A phenylalanine sits on a strand of the target, a heavy metal transporter from Burkholderiales, and an 89-residue minibinder is modelled pairing its own first strand with that one, backbone to backbone. All structures and binding effects here come from computation, not measurement.

Target sequence: MIKLSIPDMSCGHCAGVITKTIKELDHDAVIAFDMPARTALLNTTAAQERVVASLADAGYPATVAR

Starting binder: GIMVLINNVDPNMSDEEIKRFAVEKAKKVLKEFGFDPSEFKFDLEREDRDRYYMLGISRKSGEPFNSPDHPISEERYDALLERLMEINQ

This is the structural model for those sequences.
């Protein structure tokens, strides 16, 4: 379980793009978004570096908060 | 509010059955954490291509989950989100 900070995640459409990006890396990923905080909890088998790199490429730079 | 990815759903369930299942599970989790489910609204959006859903959960009042009127510790809030992610089981 990792927590991502995603400052550019401002709306539900953003969460949809982020979800699609992550599911391309891991179809079985489980995600919960806190929209006001602009954070996501993520459970995935995908490598953390690949997740962050793919999100940045999609326009959503992310940092690991925990 | 929060949004929870719902995937790995039974392919024989209709969209209405999936929504009822997800909302019912979410209400149970909210009650477990001391929230009153009647104070919340639930929205389910479907992504047809990948057959997964986004469950939106927000207060009807428009206030955040953690507000001065309804304080919750950061640890307990993270535990709430983790339990909501278990709906996928």
């Amino acid at each position: 379980m990792i927590k991502l900070s995603i400052p550019d995640m401002s709306c539900g459409h953003c969460a949809g793009v982020i979800t699609k990006t992550i599911k391309e890396l891991d179809h079985d990923a489980v995600i919960a978004f806190d929209m006001p905080a602009r954070t996501a909890l993520l459970n995935t088998t995908a490598a953390q570096e690949r997740v962050v790199a793919s999100l940045a490429d999609a326009g959503y730079p992310a940092t690991v908060a925990r | 509010g929060i949004m929870v990815l719902i995937n790995n759903v039974d392919p024989n369930m209709s969209d209405e059955e999936i929504k009822r299942f997800a909302v019912e599970k979410a209400k149970k989790v909210l009650k477990e954490f001391g929230f009153d489910p009647s104070e919340f609204k639930f929205d389910l959006e479907r992504e047809d291509r990948d057959r997964y859903y986004m469950l939106g959960i927000s207060r009807k009042s428009g206030e955040p989950f953690n507000s001065p009127d309804h304080p919750i510790s950061e640890e307990r809030y993270d535990a709430l989100l983790e339990r909501l992610m278990e709906i996928n089981q």

Each step alters the baseline, the best design so far, and is compared with it. Changes always refer to the binder.

Step 1 combines G1F, I2M, Y52E and M85Y. Gly1 makes a backbone hydrogen bond with the target's Met35, Ile2 grazes its Phe33 and Asp34, Tyr52 rests on its Thr19 and Lys23, and Met85 nestles among its Met1, Val30, Ile31, Ala32, Leu41 and Leu42. The set is predicted to reduce affinity sharply. No reliable pose emerges, so the cause cannot be traced, and the changes are dropped.

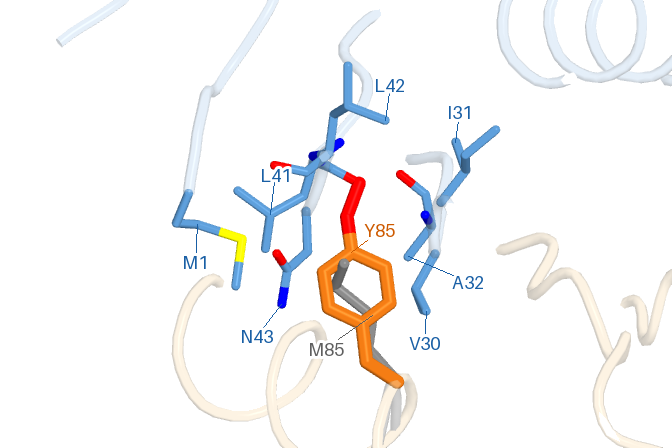
M85Y, with the old side chain in gray, the new in orange, and target residues including Met1, Val30 and Leu41 in blue. These views use one predicted model apiece and draw its polar contacts as dashes; some don't hold up in repeat predictions, and the text doesn't count them.

Step 2 makes M85F alone, replacing the methionine in that largely hydrophobic patch. From what the model says, it likely has little effect on binding. Phenylalanine keeps most of the same partners, trading the target's Leu42 for Asn43. The patch seems to accept a nonpolar ring without rewarding it, and Met85 stays.

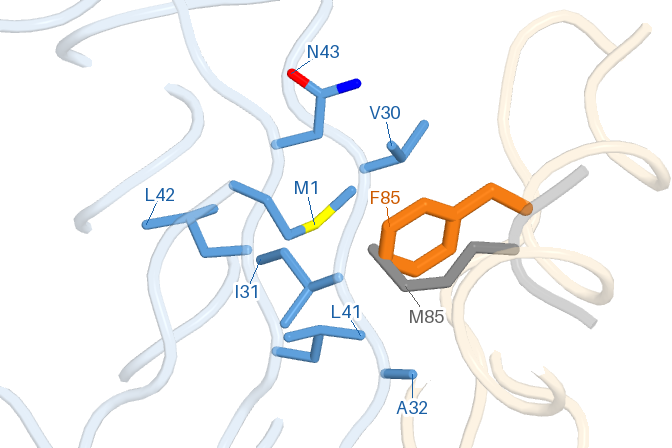
M85F beside the target's Met1, Val30, Ala32 and Leu41.

Step 3 brings V4F, L5I, Y77R and M85Y. Val4 brushes the target's Ile31 and Ala32, Leu5 lies against its Thr19 and Ile31, Tyr77 hydrogen-bonds to its Asp34, and Met85 fills the hydrophobic patch. Following these changes, the predicted complex is far less stable, with no dependable pose. Both rejected sets so far contain M85Y, which makes it a suspect but does not isolate it.

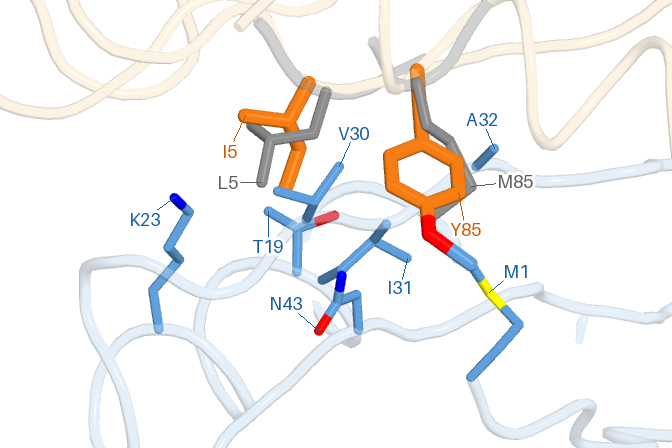
M85Y and L5I with the target's Thr19, Val30, Ile31 and Ala32.

Step 4 assesses M3K. Met3 touches the target's Gly12, Phe33 and Met35, and its backbone bonds to that of Phe33. In the model, this binder performs like the baseline. Lysine loses Gly12 but keeps the rest, probably because its long hydrocarbon stem can stand in for methionine. Met3 is retained.

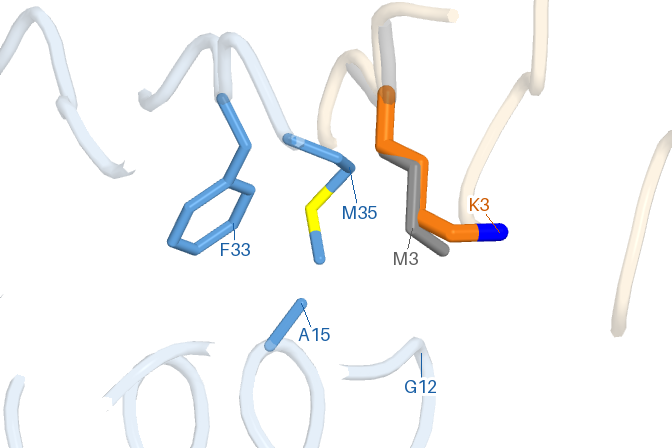
M3K near the target's Gly12, Phe33 and Met35.

For step 5, let's talk about E82G, which removes a side chain resting on the target's Met1. It leaves predicted binding about the same. Glycine hardly reaches the target, while the binder's Ile2 picks up a contact with the target's Asp34. The glutamate apparently contributes little, but with nothing gained the baseline stands.

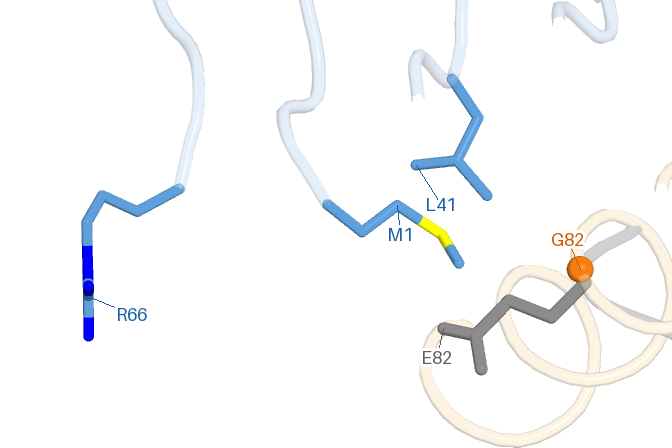
E82G beside the target's Met1, Leu41 and Arg66.

Step 6 joins I2V, L5R, Y77R and D78S. Ile2 skims the target's Phe33 and Asp34, Leu5 contacts its Thr19 and Ile31, Tyr77 bonds to its Asp34, and Asp78 forms salt bridges with its Lys3 and Arg66. This variant is a weaker predicted binder and is set aside. Arg77 pairs with the target's Asp34, but Ser78 gives up the old salt bridges. Arg5 bonds to the target's backbone at His27 and Ala29, yet brings positive charge near its Lys23. Repulsion and lost charge pairs may outweigh the gains.

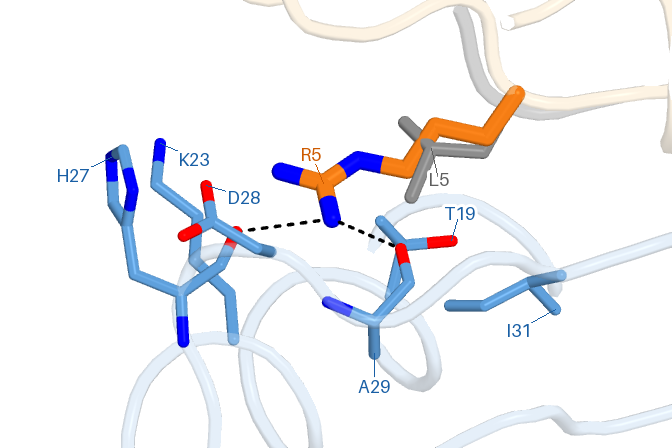
L5R among the target's Thr19, Lys23, His27, Ala29 and Ile31.

Step 7 makes Y52L, E82Q, M85Q and N88H. Tyr52 leans on the target's Thr19 and Lys23, Glu82 on its Met1 and Met85 on the hydrophobic patch, while Asn88 grazes its Val30. Together these are predicted to reduce affinity, and none is kept. Leu52 swaps the target's Lys23 for Lys20, and His88 has no steady partner. Gln85 bonds to the backbone of the target's Leu41 but no longer lies against Met1 or Leu42. A polar amide may suit this greasy surface poorly, though it is only one change of four.

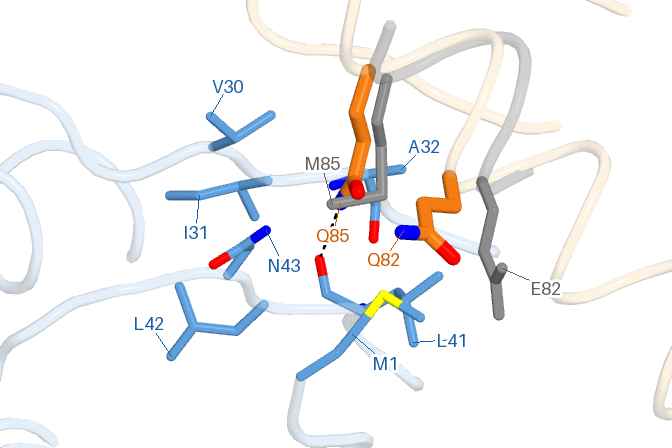
M85Q and E82Q with the target's Met1, Val30, Leu41 and Leu42.

Step 8 groups E74A, L81R, E82P and M85F. Glu74 just reaches the target's Lys3, Leu81 sits on its Leu41, Glu82 on its Met1, and Met85 in the patch. From what the model says, the group likely diminishes binding greatly, so it is discarded. Arg81 hydrogen-bonds to the target's Thr39 but approaches its positive Lys3, and Pro82 puts a helix breaker in the binder's second helix. Both are likelier culprits than M85F, which is neutral alone.

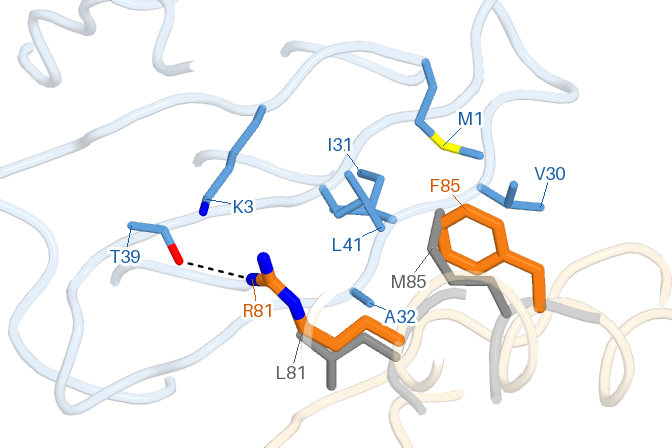
M85F and L81R near the target's Met1, Lys3, Thr39 and Leu41.

Step 9 is V4S, at a strand position in only slight contact with the target's Ile31 and Ala32. Following this change, the modelled complex is less stable. The contacts do not explain it: serine grazes the same residues, and the binder's Asp50 even gains a salt bridge to the target's Lys20. Valine favors strands and may help hold this one in shape, and it stays.

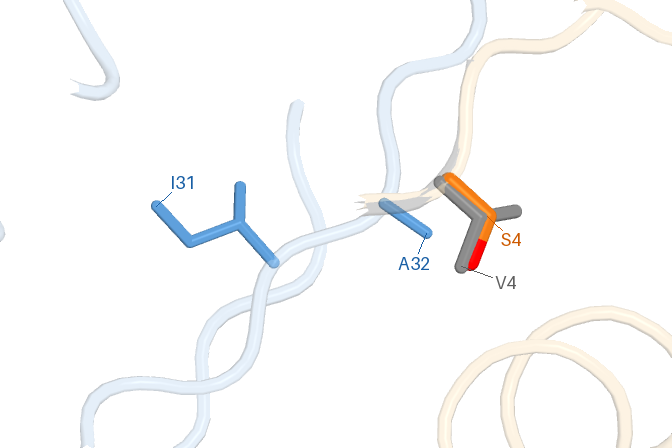
V4S opposite the target's Ile31 and Ala32.

Step 10 assesses M3P, N7Y, Y77F and E82R. Met3 and Asn7 hydrogen-bond to the target's backbone at Phe33 and Ala29, Tyr77 bonds to its Asp34, and Glu82 touches its Met1. The binder is predicted to underperform the baseline by a wide margin, and no trustworthy pose is found. Proline lacks a backbone NH and could disrupt the strand pairing, although the other changes may share the blame. All are dropped.

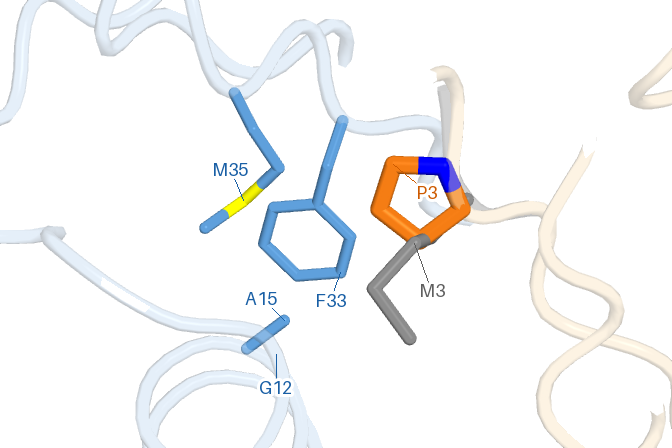
M3P with the target's Gly12, Phe33 and Met35.

For step 11, let's talk about Y77R by itself, replacing the tyrosine that leans on and hydrogen-bonds to the target's Asp34. In the prediction, it helps binding. Arginine forms a salt bridge with Asp34, and a positive charge plausibly suits that carboxylate better than a neutral hydroxyl. The binder's Val4 and Leu81 also settle onto the target's Ala32, and its Asn88 onto the target's Val30. This becomes the baseline. The same change appears in steps 3 and 6, showing how a group can hide a useful member.

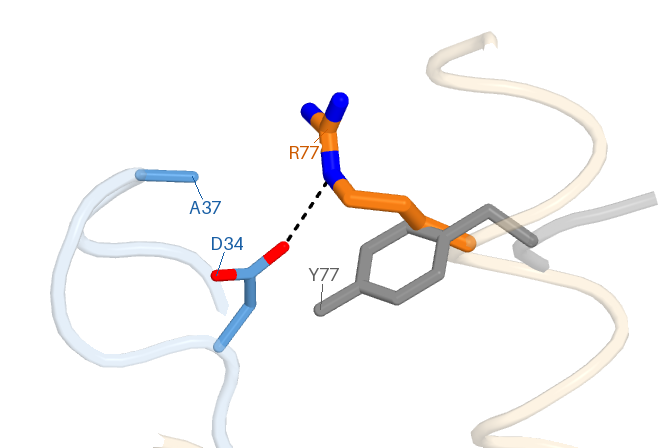
Y77R beside the target's Asp34 and Ala37.

Step 12 is G1S, at the residue whose backbone bonds to the target's Met35. The variant is essentially no different from the baseline in computed binding. Serine keeps the bond, which needs no particular side chain, and the change is not adopted.

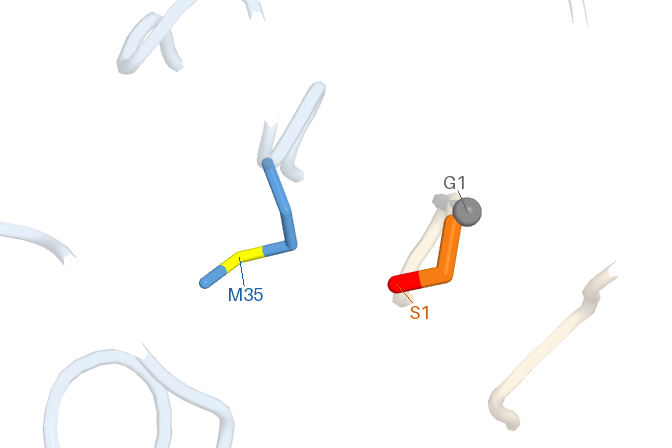
G1S next to the target's Met35.

Step 13 combines G1S with D69Q, H70F and E82R. Gly1 bonds to the target's Met35, the loop residues Asp69 and His70 have no lasting target contact, and Glu82 touches the target's Met1. The combination is predicted to enhance affinity, and all four changes enter the baseline. Ser1 keeps its bond, Gln69 and Phe70 stay off the target, and Arg82 only skims the target's Met1 and Leu41. These contacts do not account for the gain. G1S is neutral alone, and none of the others can be credited individually.

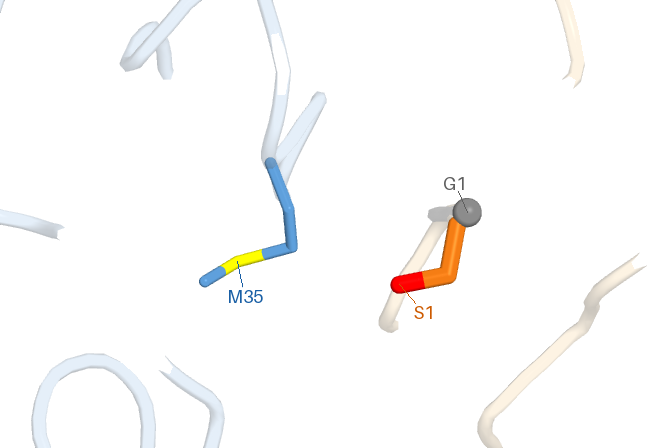
G1S with the target's Met35.

Step 14 makes M54L on the binder's third strand, where the methionine now lies against the target's Thr19 and Phe33. From what the model says, it likely diminishes binding. Leucine touches the target's Ala15 instead, and the binder's Val4 loses the target's Ala32. The shorter, branched side chain probably cannot span the same gap, so Met54 stays.

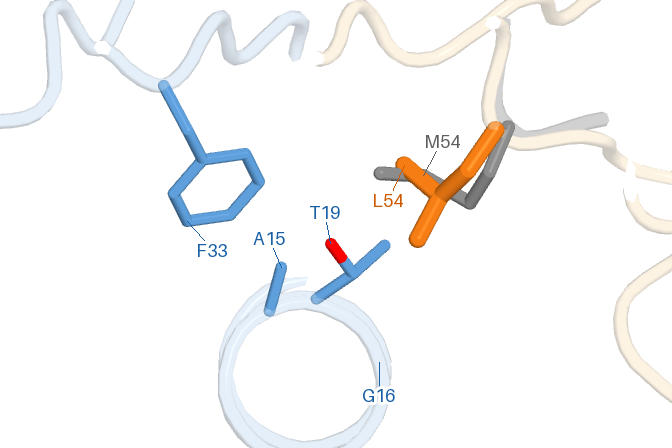
M54L among the target's Ala15, Gly16, Thr19 and Phe33.

Step 15 brings M3W, R77K, R82Y and M85W. Met3 contacts the target's Gly12, Phe33 and Met35, Arg77 pairs with its Asp34, Arg82 grazes its Met1 and Leu41, and Met85 fills the patch. Following these changes, the predicted complex is much less stable, and the baseline holds. Trp3 and Lys77 keep their partners and Tyr82 rests on the target's Met1 and Val30, but Trp85 retains only Val30. The binder's Val4, Leu5 and Asn7 also lose contacts, suggesting that the added bulk pries the strands apart.

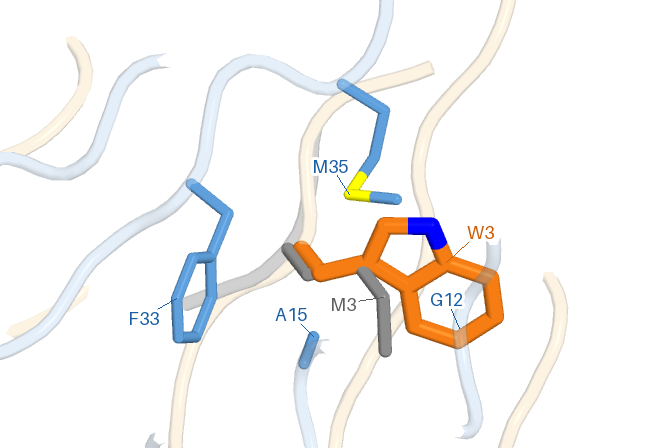
M3W against the target's Gly12, Phe33 and Met35.

Step 16 assesses N7T, I18V, K31R and I72M. Asn7 now hydrogen-bonds to the target's Lys23 and the backbone of its Ala29, while the other three have no steady target contact. The binder is predicted to underperform the baseline, and the set is rejected. The shorter Thr7 makes neither bond, a likely cause, though the other changes could affect the binder's fold.

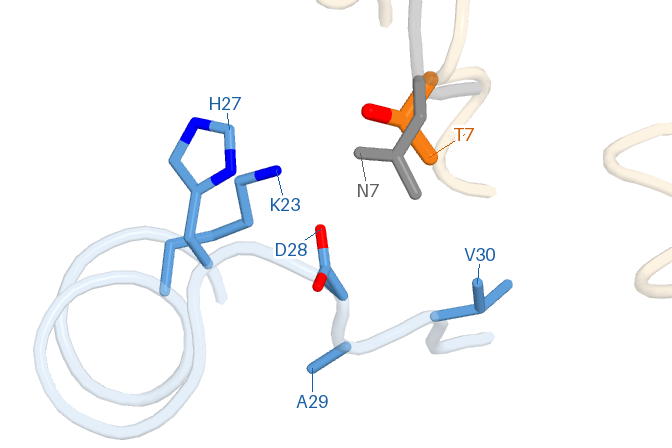
N7T near the target's Lys23, Ala29 and Val30.

The best design is the one from step 13, carrying G1S, D69Q, H70F, Y77R and E82R. It is predicted to bind far better than the start, with a confidently modelled interface.

Final binder: SIMVLINNVDPNMSDEEIKRFAVEKAKKVLKEFGFDPSEFKFDLEREDRDRYYMLGISRKSGEPFNSPQFPISEERRDALLRRLMEINQ

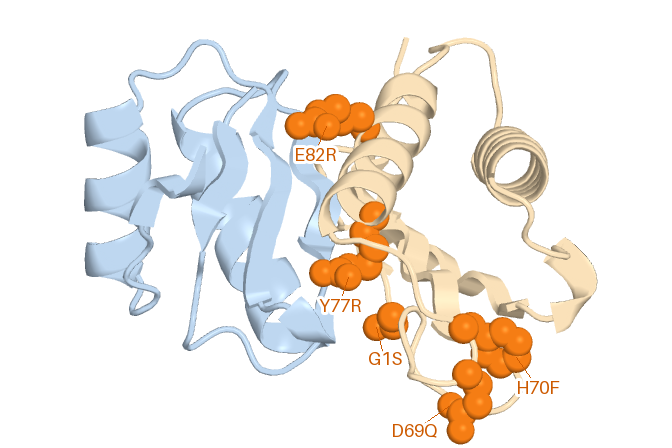
The final complex, with the target in pale blue, the binder in pale orange and the side chains that differ from the start as orange spheres.

Against this target, the predictions favor a binder strand whose backbone at positions 1, 3 and 5 pairs with the target's Met35, Phe33 and Ile31. They favor valine at binder position 4, a long side chain at 3, and methionine at 54 to reach the target's Thr19 and Phe33. The target's patch around Val30, Ala32 and Leu41 is well served by leucine at binder position 81 and methionine or phenylalanine at 85.

Around this core, the favored design matches charges: arginine at 77 for the target's Asp34, and acidic residues at 74 and 78 for its Lys3. It also keeps Asn7 and Tyr52 beside the target's Lys23. Serine at binder position 4 and leucine at 54 each weaken predicted binding alone. On the less certain evidence of grouped changes, the predictions also discourage positive charge near the target's Lys3 or Lys23, proline in the contacting strand or helix, and tyrosine, tryptophan or glutamine at binder position 85.